# Side-chain changes in an antibody Fv modeled against a bacterial transcriptional regulator

The target was a bacterial transcriptional regulator, possibly a single domain of the full protein.

Target sequence: MKLKYVRESEVLKALAHPVRLQMVEIITSLREDECSVSTIQKKLGMPQSTVSQHLQILRNKGIIEGNKRKAAICYRVKDRYAKEILRMLTGS

The site comprised helical residues (Glu25, Ile26, Thr28, Ser29, Thr39, Lys42 and Lys43), a loop from Leu30 to Glu34, the strand residue Arg69 and the adjoining Lys70. In the starting Fv, the heavy chain mainly faced the loop and the light chain faced the helices.

Starting Fv: VH: QVQLLESGAELARPGASVKLSCKASGYTFTDYSMQWVRQRPGQGLEWIGAIFIRSGSIRYSQKFKGKATLTADTSSSTASMQLSSLASEDSAVYYCARLLSEDDYWGQGTSVTVSS VL: DIQMTQSPSSLSASLGGKVTITCKANQDIEISLAWYQHKPGKGPRLLIYYGKLLQSGISSRFSGSGSGRDYSFSISNLEPEDAATYYCLQSYKDLSTFGGGTKLEIK

In silico complex, binder last:
């Protein structure tokens, strides 16, 4: 018998941090033309090194993706389960 | 430097359509959205919509769905807005703008007058 | 669409004074809020972004605060050139909404 919730479990483990939950919420609301780490940092109000560490965790787990645009990386939420989890948490 | 040059003033009759253009220069046109804003005489600013040039995605304020149609031509770096079924309340100055959280550039405004 | 309620609709104030303008959204906009100045015959000008950050080249007499749904904008040490109409603009996700505006007169 295969375990049912392998991917969902990995997503939940990656989101089990208040900063990372807030990051995914912010990234979900980013504009297509304003989606860099600078935007995320300014909205979170945290040091860039802290923001980068948590972004790396989310990226490594496939929850977000980054695409290079000139001198910046544009972030998007990639994982469907992460999006749905955030909708449940925000009550929408 | 970034410049947004809008087309000239329009006079139109009720029920007609007009197409306003906005030529962008001084930046990579496809990296940004182009947004449209209007101001009716004696009224405040109203956000109409945005076109995200790279993806072609378009967003409209609910009030302007069916009234405004946004397009863009990357070969000429020109964004356009067509206003349909014009009525007297559509008489306004219309701006194109490149609006980011940290940065704003505005066209000079195009006057549209709708009269019988 | 997110609704923005801006108050007051008009203000009159003396040189050297201070004014405060508010905007309230009908939902959390996650500090996606800017303040613009608009004078007749000129295009609007960005003053404050992300609720509180001062735009480059703008005087520190302008300030913003707030979070969630409730935002405030203040001008201290009023100068004659501050006479204008001021707008908040929310830009949560891909949609935007202007507040109704506040006309500031300097007497």

Binder residues carry the prefix H: (heavy) or L: (light), target residues carry none, and numbering is sequential along each chain. All structures and binding effects below are computed predictions, not measurements.

## 1. L:Tyr50 to Phe

With L:Tyr50 changed to Phe, the binder was predicted to outperform the starting design. This CDR-L2 tyrosine had hydrogen-bonded to Glu34 and rested against Lys42 and Lys43. Phenylalanine gave up the bond, kept the lysine contacts and added Thr39. The hydrocarbon stems of lysines can cradle an aromatic ring, and that packing apparently mattered more than the hydroxyl. The mutant became the current lead.

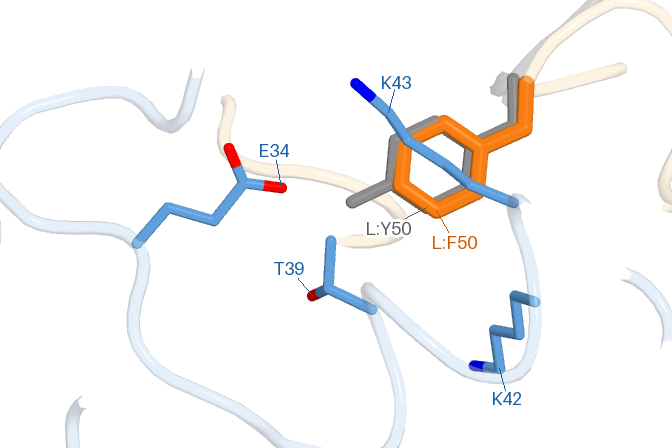
L:Tyr50 to Phe near Glu34, Thr39, Lys42 and Lys43, with the old side chain gray, the new one orange and target residues blue. Dashes in these pictures mark polar contacts in a single prediction; the description keeps to bonds found in a majority of the models.

## 2. L:Phe50 to His

Introduced into the current lead, L:Phe50 to His produced a large loss in predicted binding. Histidine only grazed Thr39, Lys42 and Lys43, the pose shifted, and L:Glu30 lost its hydrogen bond to Ser29. The smaller, more polar ring probably covered this patch poorly, and Phe was retained.

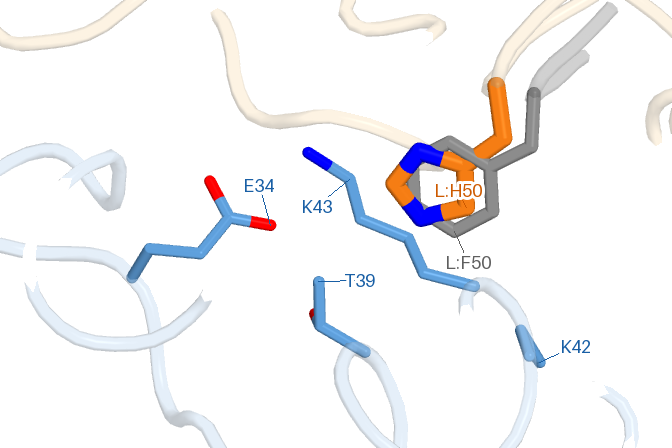
L:Phe50 to His beside Glu34, Thr39, Lys42 and Lys43.

## 3. H:Tyr32 to Arg

With H:Tyr32 changed to Arg, the binder was expected to bind much less tightly. The CDR-H1 tyrosine had lain against Lys70, whereas the mutant yielded no reliable pose. Replacing a ring with a positive charge beside a lysine may have been unfavorable. The change was discarded.

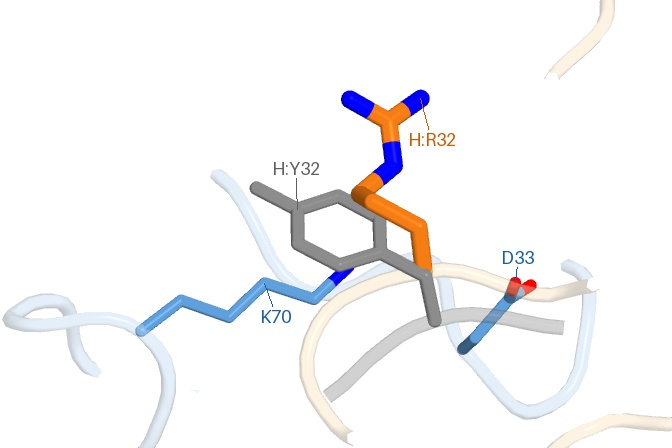
H:Tyr32 to Arg, overlaid on the lead's pose, with Asp33 and Lys70.

## 4. L:Asp94 to Lys

Owing to the change of L:Asp94 to Lys, the modeled complex weakened sharply. This CDR-L3 aspartate had only brushed Arg31 and Glu32, yet the mutant could not be placed with confidence. Repulsion from Arg31 was one possibility, although such faint contacts did not establish a cause. Asp was kept.

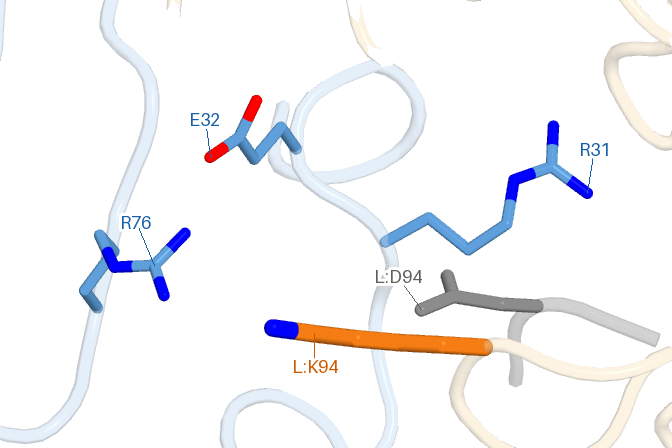
L:Asp94 to Lys near Arg31, Glu32 and Arg76.

## 5. H:Glu102 to Thr

When H:Glu102 to Thr was assessed, the binder was predicted to perform much like the current lead. The CDR-H3 glutamate had formed a salt bridge with Lys42, while threonine scarcely reached Glu34 or Lys42. The bridge evidently contributed little overall, as can happen when charges pair at the cost of their hydration. The lead was unchanged.

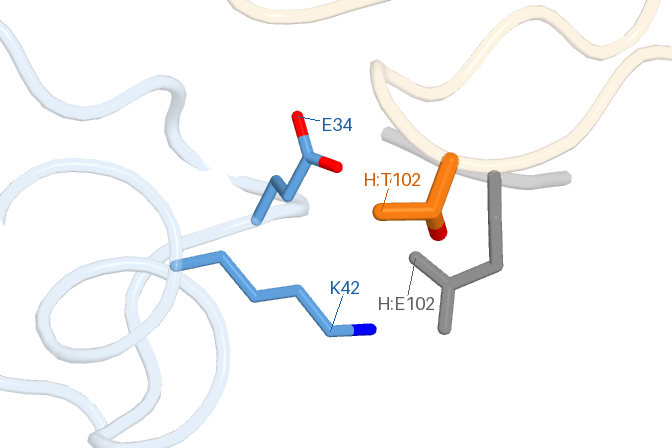
H:Glu102 to Thr alongside Glu34 and Lys42.

## 6. L:Ile31 to Val

Changing L:Ile31 to Val produced a gain in predicted binding. Both residues sat against Lys43 from CDR-L1. Elsewhere, L:Asp28 came close to the like-charged Glu25, and H:Leu100 lost its packing against Asp33. These shifts did not explain the gain, though the shorter side chain may have seated the loop more comfortably. This mutant became the current lead.

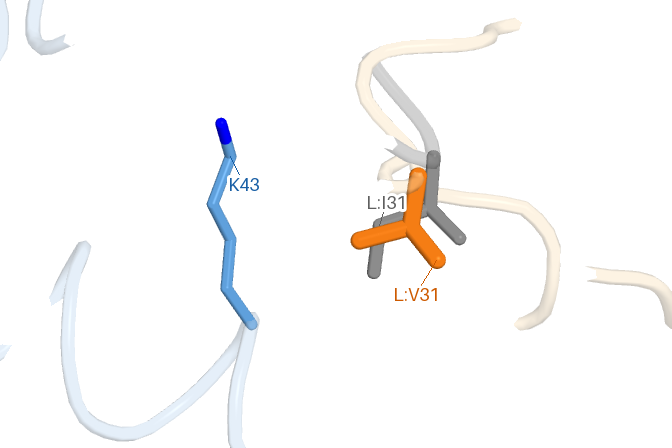
L:Ile31 to Val next to Lys43.

## 7. L:Phe50 to Trp

With Trp in place of L:Phe50, the binder was expected to bind far less tightly. Tryptophan still met Thr39, Lys42 and Lys43, and the backbones of L:Glu30 and L:Lys93 gained hydrogen bonds to Lys43 and Ser29, respectively. However, the H:Ser55 and H:Leu99 backbones lost their bonds to Glu32 and Arg31, and L:Glu30 lost its bond to Ser29. The bulkier ring seemed to be accommodated at the expense of the wider interface, so Phe remained.

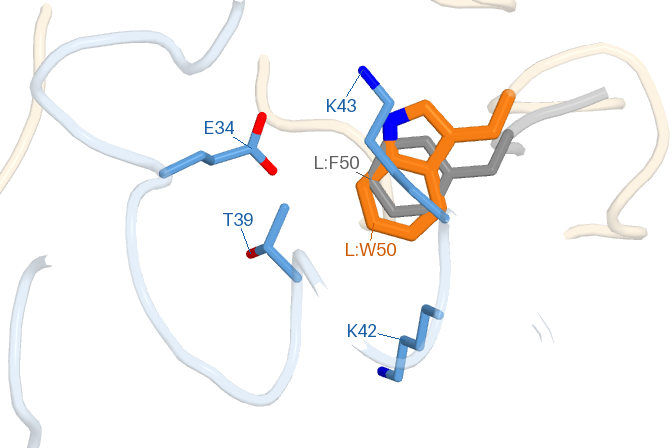
L:Phe50 to Trp beside Glu34, Thr39, Lys42 and Lys43.

## 8. H:Tyr32 to Gly

On changing H:Tyr32 to Gly, the predicted complex became much weaker. The tyrosine touched Asp33 and Lys70 only lightly in this lead, but without it no dependable pose emerged. Because Arg had fared similarly, charge alone could not account for the sensitivity of this position, and the ring may have supported the shape of CDR-H1. Tyr was retained.

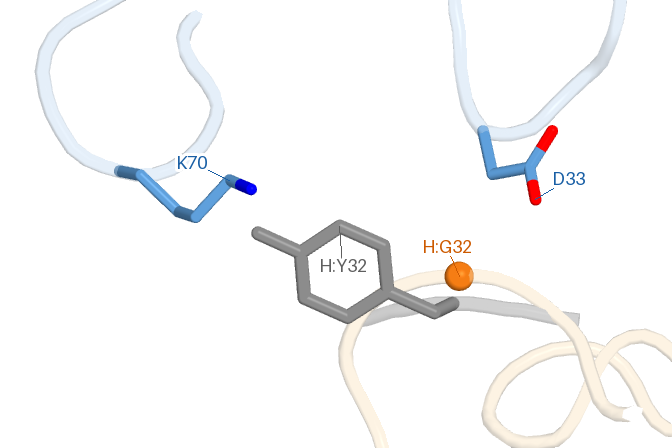
H:Tyr32 to Gly, overlaid on the lead's pose, with Asp33 and Lys70.

## 9. H:Asp31 to Phe

Assessed with H:Asp31 changed to Phe, the binder was predicted to underperform the current lead. Either residue contacted Lys70 from CDR-H1. The H:Ser55 backbone lost its bond to Glu32, while L:Asp94 bonded to the Glu32 backbone and approached its negative charge. L:Asp28 moved away from Glu25. An acidic residue plausibly suited Lys70 better than a ring did, and the change was not adopted.

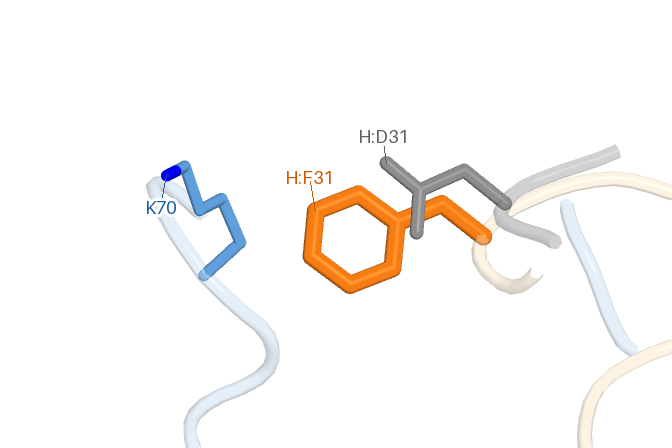
H:Asp31 to Phe next to Lys70.

## 10. H:Leu100 to Lys

Introduced into CDR-H3, H:Leu100 to Lys caused a large loss in computed binding. Lysine preserved leucine's contact with Glu34 and added a hydrogen bond to the Asp33 backbone, but the H:Ser55 backbone bond to Glu32 and the L:Glu30 bond to Ser29 disappeared. Despite the acidic neighbors, burying a charge here may have cost more than it returned. Leu was kept.

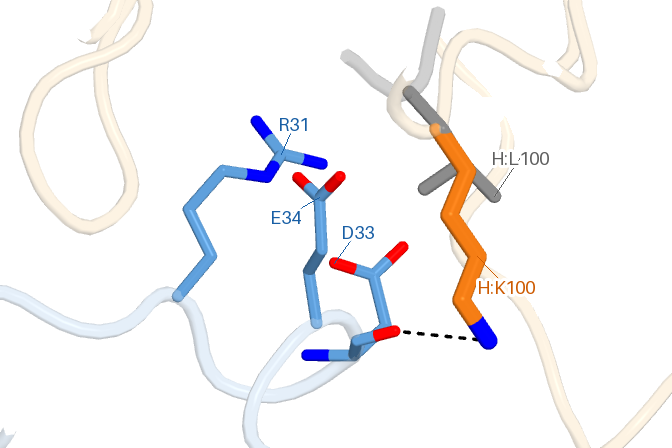
H:Leu100 to Lys among Arg31, Asp33 and Glu34.

## 11. H:Gln35 to Asp

With H:Gln35 changed to Asp, much weaker binding was expected. This glutamine at the end of CDR-H1 had made only marginal contact with Arg31, and the mutant gave no trustworthy pose. Target contacts offered little explanation. The position typically points toward the junction of the heavy and light domains, where a charge could be disruptive. The lead stood.

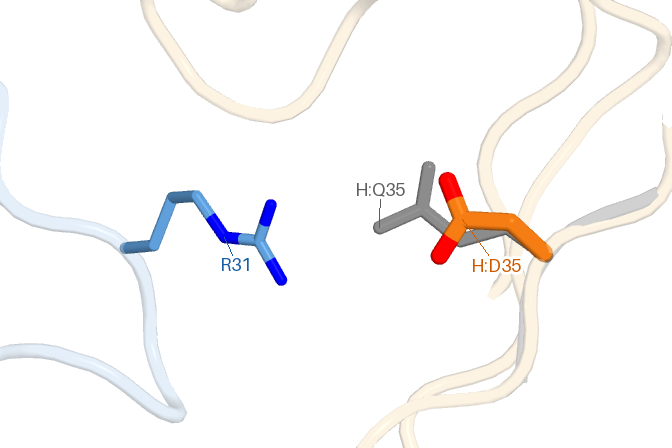
H:Gln35 to Asp, overlaid on the lead's pose, with Arg31.

## 12. L:Phe50 to Val

Owing to the change of L:Phe50 to Val, the modeled complex weakened greatly. Phenylalanine had spanned Thr39, Lys42 and Lys43, whereas valine left the binding mode uncertain. Together with Tyr, His and Trp, this suggested that the patch favored a nonpolar ring of intermediate size, with hydrophobicity alone being insufficient. Phe stayed.

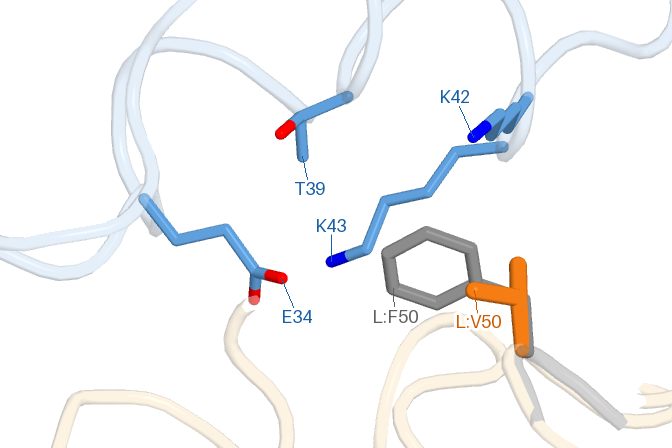
L:Phe50 to Val, overlaid on the lead's pose, with Glu34, Thr39, Lys42 and Lys43.

## 13. L:Tyr49 to Val

When L:Tyr49 to Val was assessed, the binder was predicted to fall far short of the current lead. This framework tyrosine had merely skimmed Lys42, yet no convincing pose was found for the mutant. Its role was perhaps indirect, bracing the adjacent L:Phe50 or CDR-H3. The change was dropped.

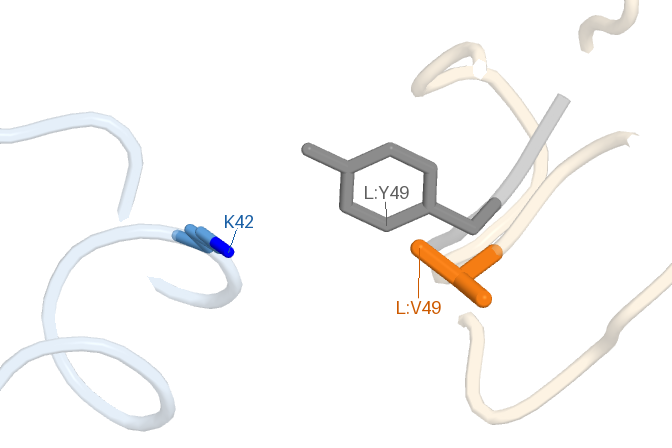
L:Tyr49 to Val near Lys42.

## 14. L:Glu30 to Ile

Introduced into the current lead, L:Glu30 to Ile produced a gain in predicted binding. The CDR-L1 glutamate had hydrogen-bonded to Ser29 but lay against the like-charged Glu25. Isoleucine nestled against Glu25, Ile26 and Ser29, and its backbone bonded to Lys43. Relief of repulsion and better nonpolar packing probably both helped.

The heavy chain also adjusted. H:Tyr32 settled against Lys70, H:Phe52 met Arg31 and H:Ser57 bonded to Glu32, while the backbones of H:Ser55, H:Leu99 and H:Ser101 lost bonds to Glu32, Arg31 and Glu34, respectively. The mutant became the current lead.

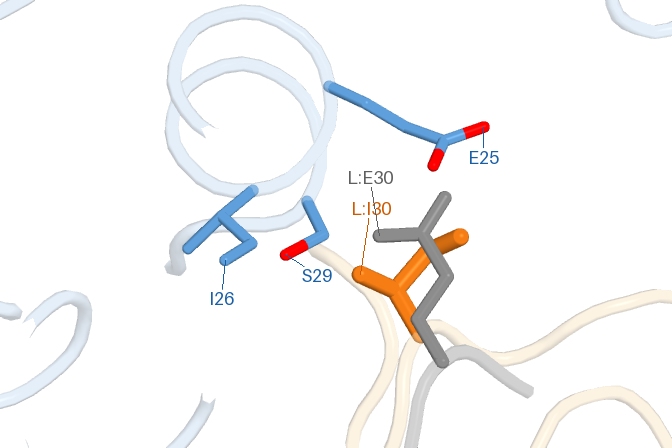
L:Glu30 to Ile beside Glu25, Ile26 and Ser29.

## 15. H:Ser55 to Lys

With H:Ser55 changed to Lys, the binder was expected to bind about as tightly as before. The CDR-H2 serine had hydrogen-bonded to Glu32, whereas lysine lay against it without forming a salt bridge. The L:Lys93 backbone gained a bond to Arg31, and the H:Asp31 backbone lost one to Arg69. These exchanges appeared to cancel, and Ser was kept.

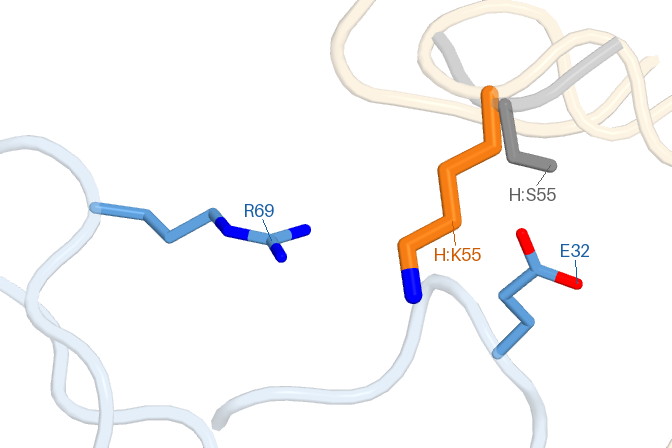
H:Ser55 to Lys near Glu32 and Arg69.

## 16. L:Tyr92 to Ile

After L:Tyr92 was changed to Ile, the predicted complex remained about as stable. Both side chains contacted Ser29 from CDR-L3, suggesting that a ring was not essential. H:Phe52 lost contact with Arg31, and L:Ile30 with Ile26 and Ser29, at no evident net cost. The change was not carried forward.

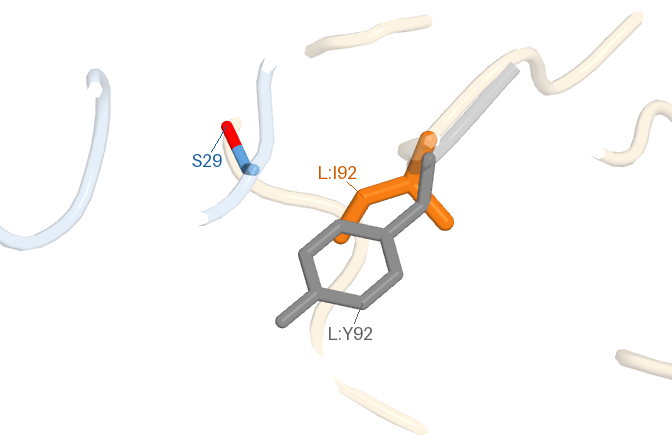
L:Tyr92 to Ile next to Ser29.

## Final design

The best design was mutant 14, which combined L:Tyr50 to Phe, L:Ile31 to Val and L:Glu30 to Ile. It was predicted to bind far better than the starting Fv, although confidence in its modeled interface was moderate.

Final Fv: VH: QVQLLESGAELARPGASVKLSCKASGYTFTDYSMQWVRQRPGQGLEWIGAIFIRSGSIRYSQKFKGKATLTADTSSSTASMQLSSLASEDSAVYYCARLLSEDDYWGQGTSVTVSS VL: DIQMTQSPSSLSASLGGKVTITCKANQDIIVSLAWYQHKPGKGPRLLIYFGKLLQSGISSRFSGSGSGRDYSFSISNLEPEDAATYYCLQSYKDLSTFGGGTKLEIK

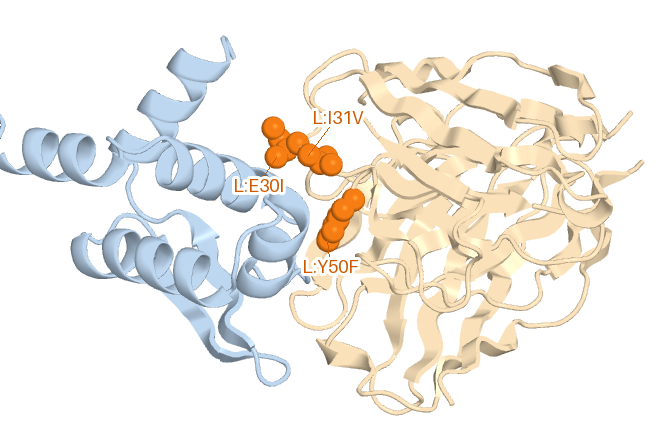
The whole final complex, with the target pale blue, the binder pale orange and side chains that differ from the start as orange spheres.

## What the predictions favored at this site

On the helices, the predictions favored well-fitted nonpolar side chains: Phe at L:50 against Thr39, Lys42 and Lys43, Ile rather than an acid at L:30 beside Glu25, and Val at L:31. Around the target loop and Lys70, they favored keeping Leu at H:100, Asp at H:31 and Tyr at H:32. Hydrogen bonds from H:Ser33, H:Ser57, L:Ser32 and the L:Lys93 backbone, with packing from H:Phe52, also supported the final model, but these residues were not varied. H:55, H:102 and L:92 each tolerated the one replacement tried.

The predictions disfavored smaller, larger or more polar substitutes for L:Phe50, and the replacements tried at the lightly contacting H:Tyr32, H:Gln35, L:Tyr49 and L:Asp94. No newly introduced charge improved predicted binding, even beside an opposite charge. Despite its many charged residues, this site favored close packing and avoidance of repulsion over additional ion pairs.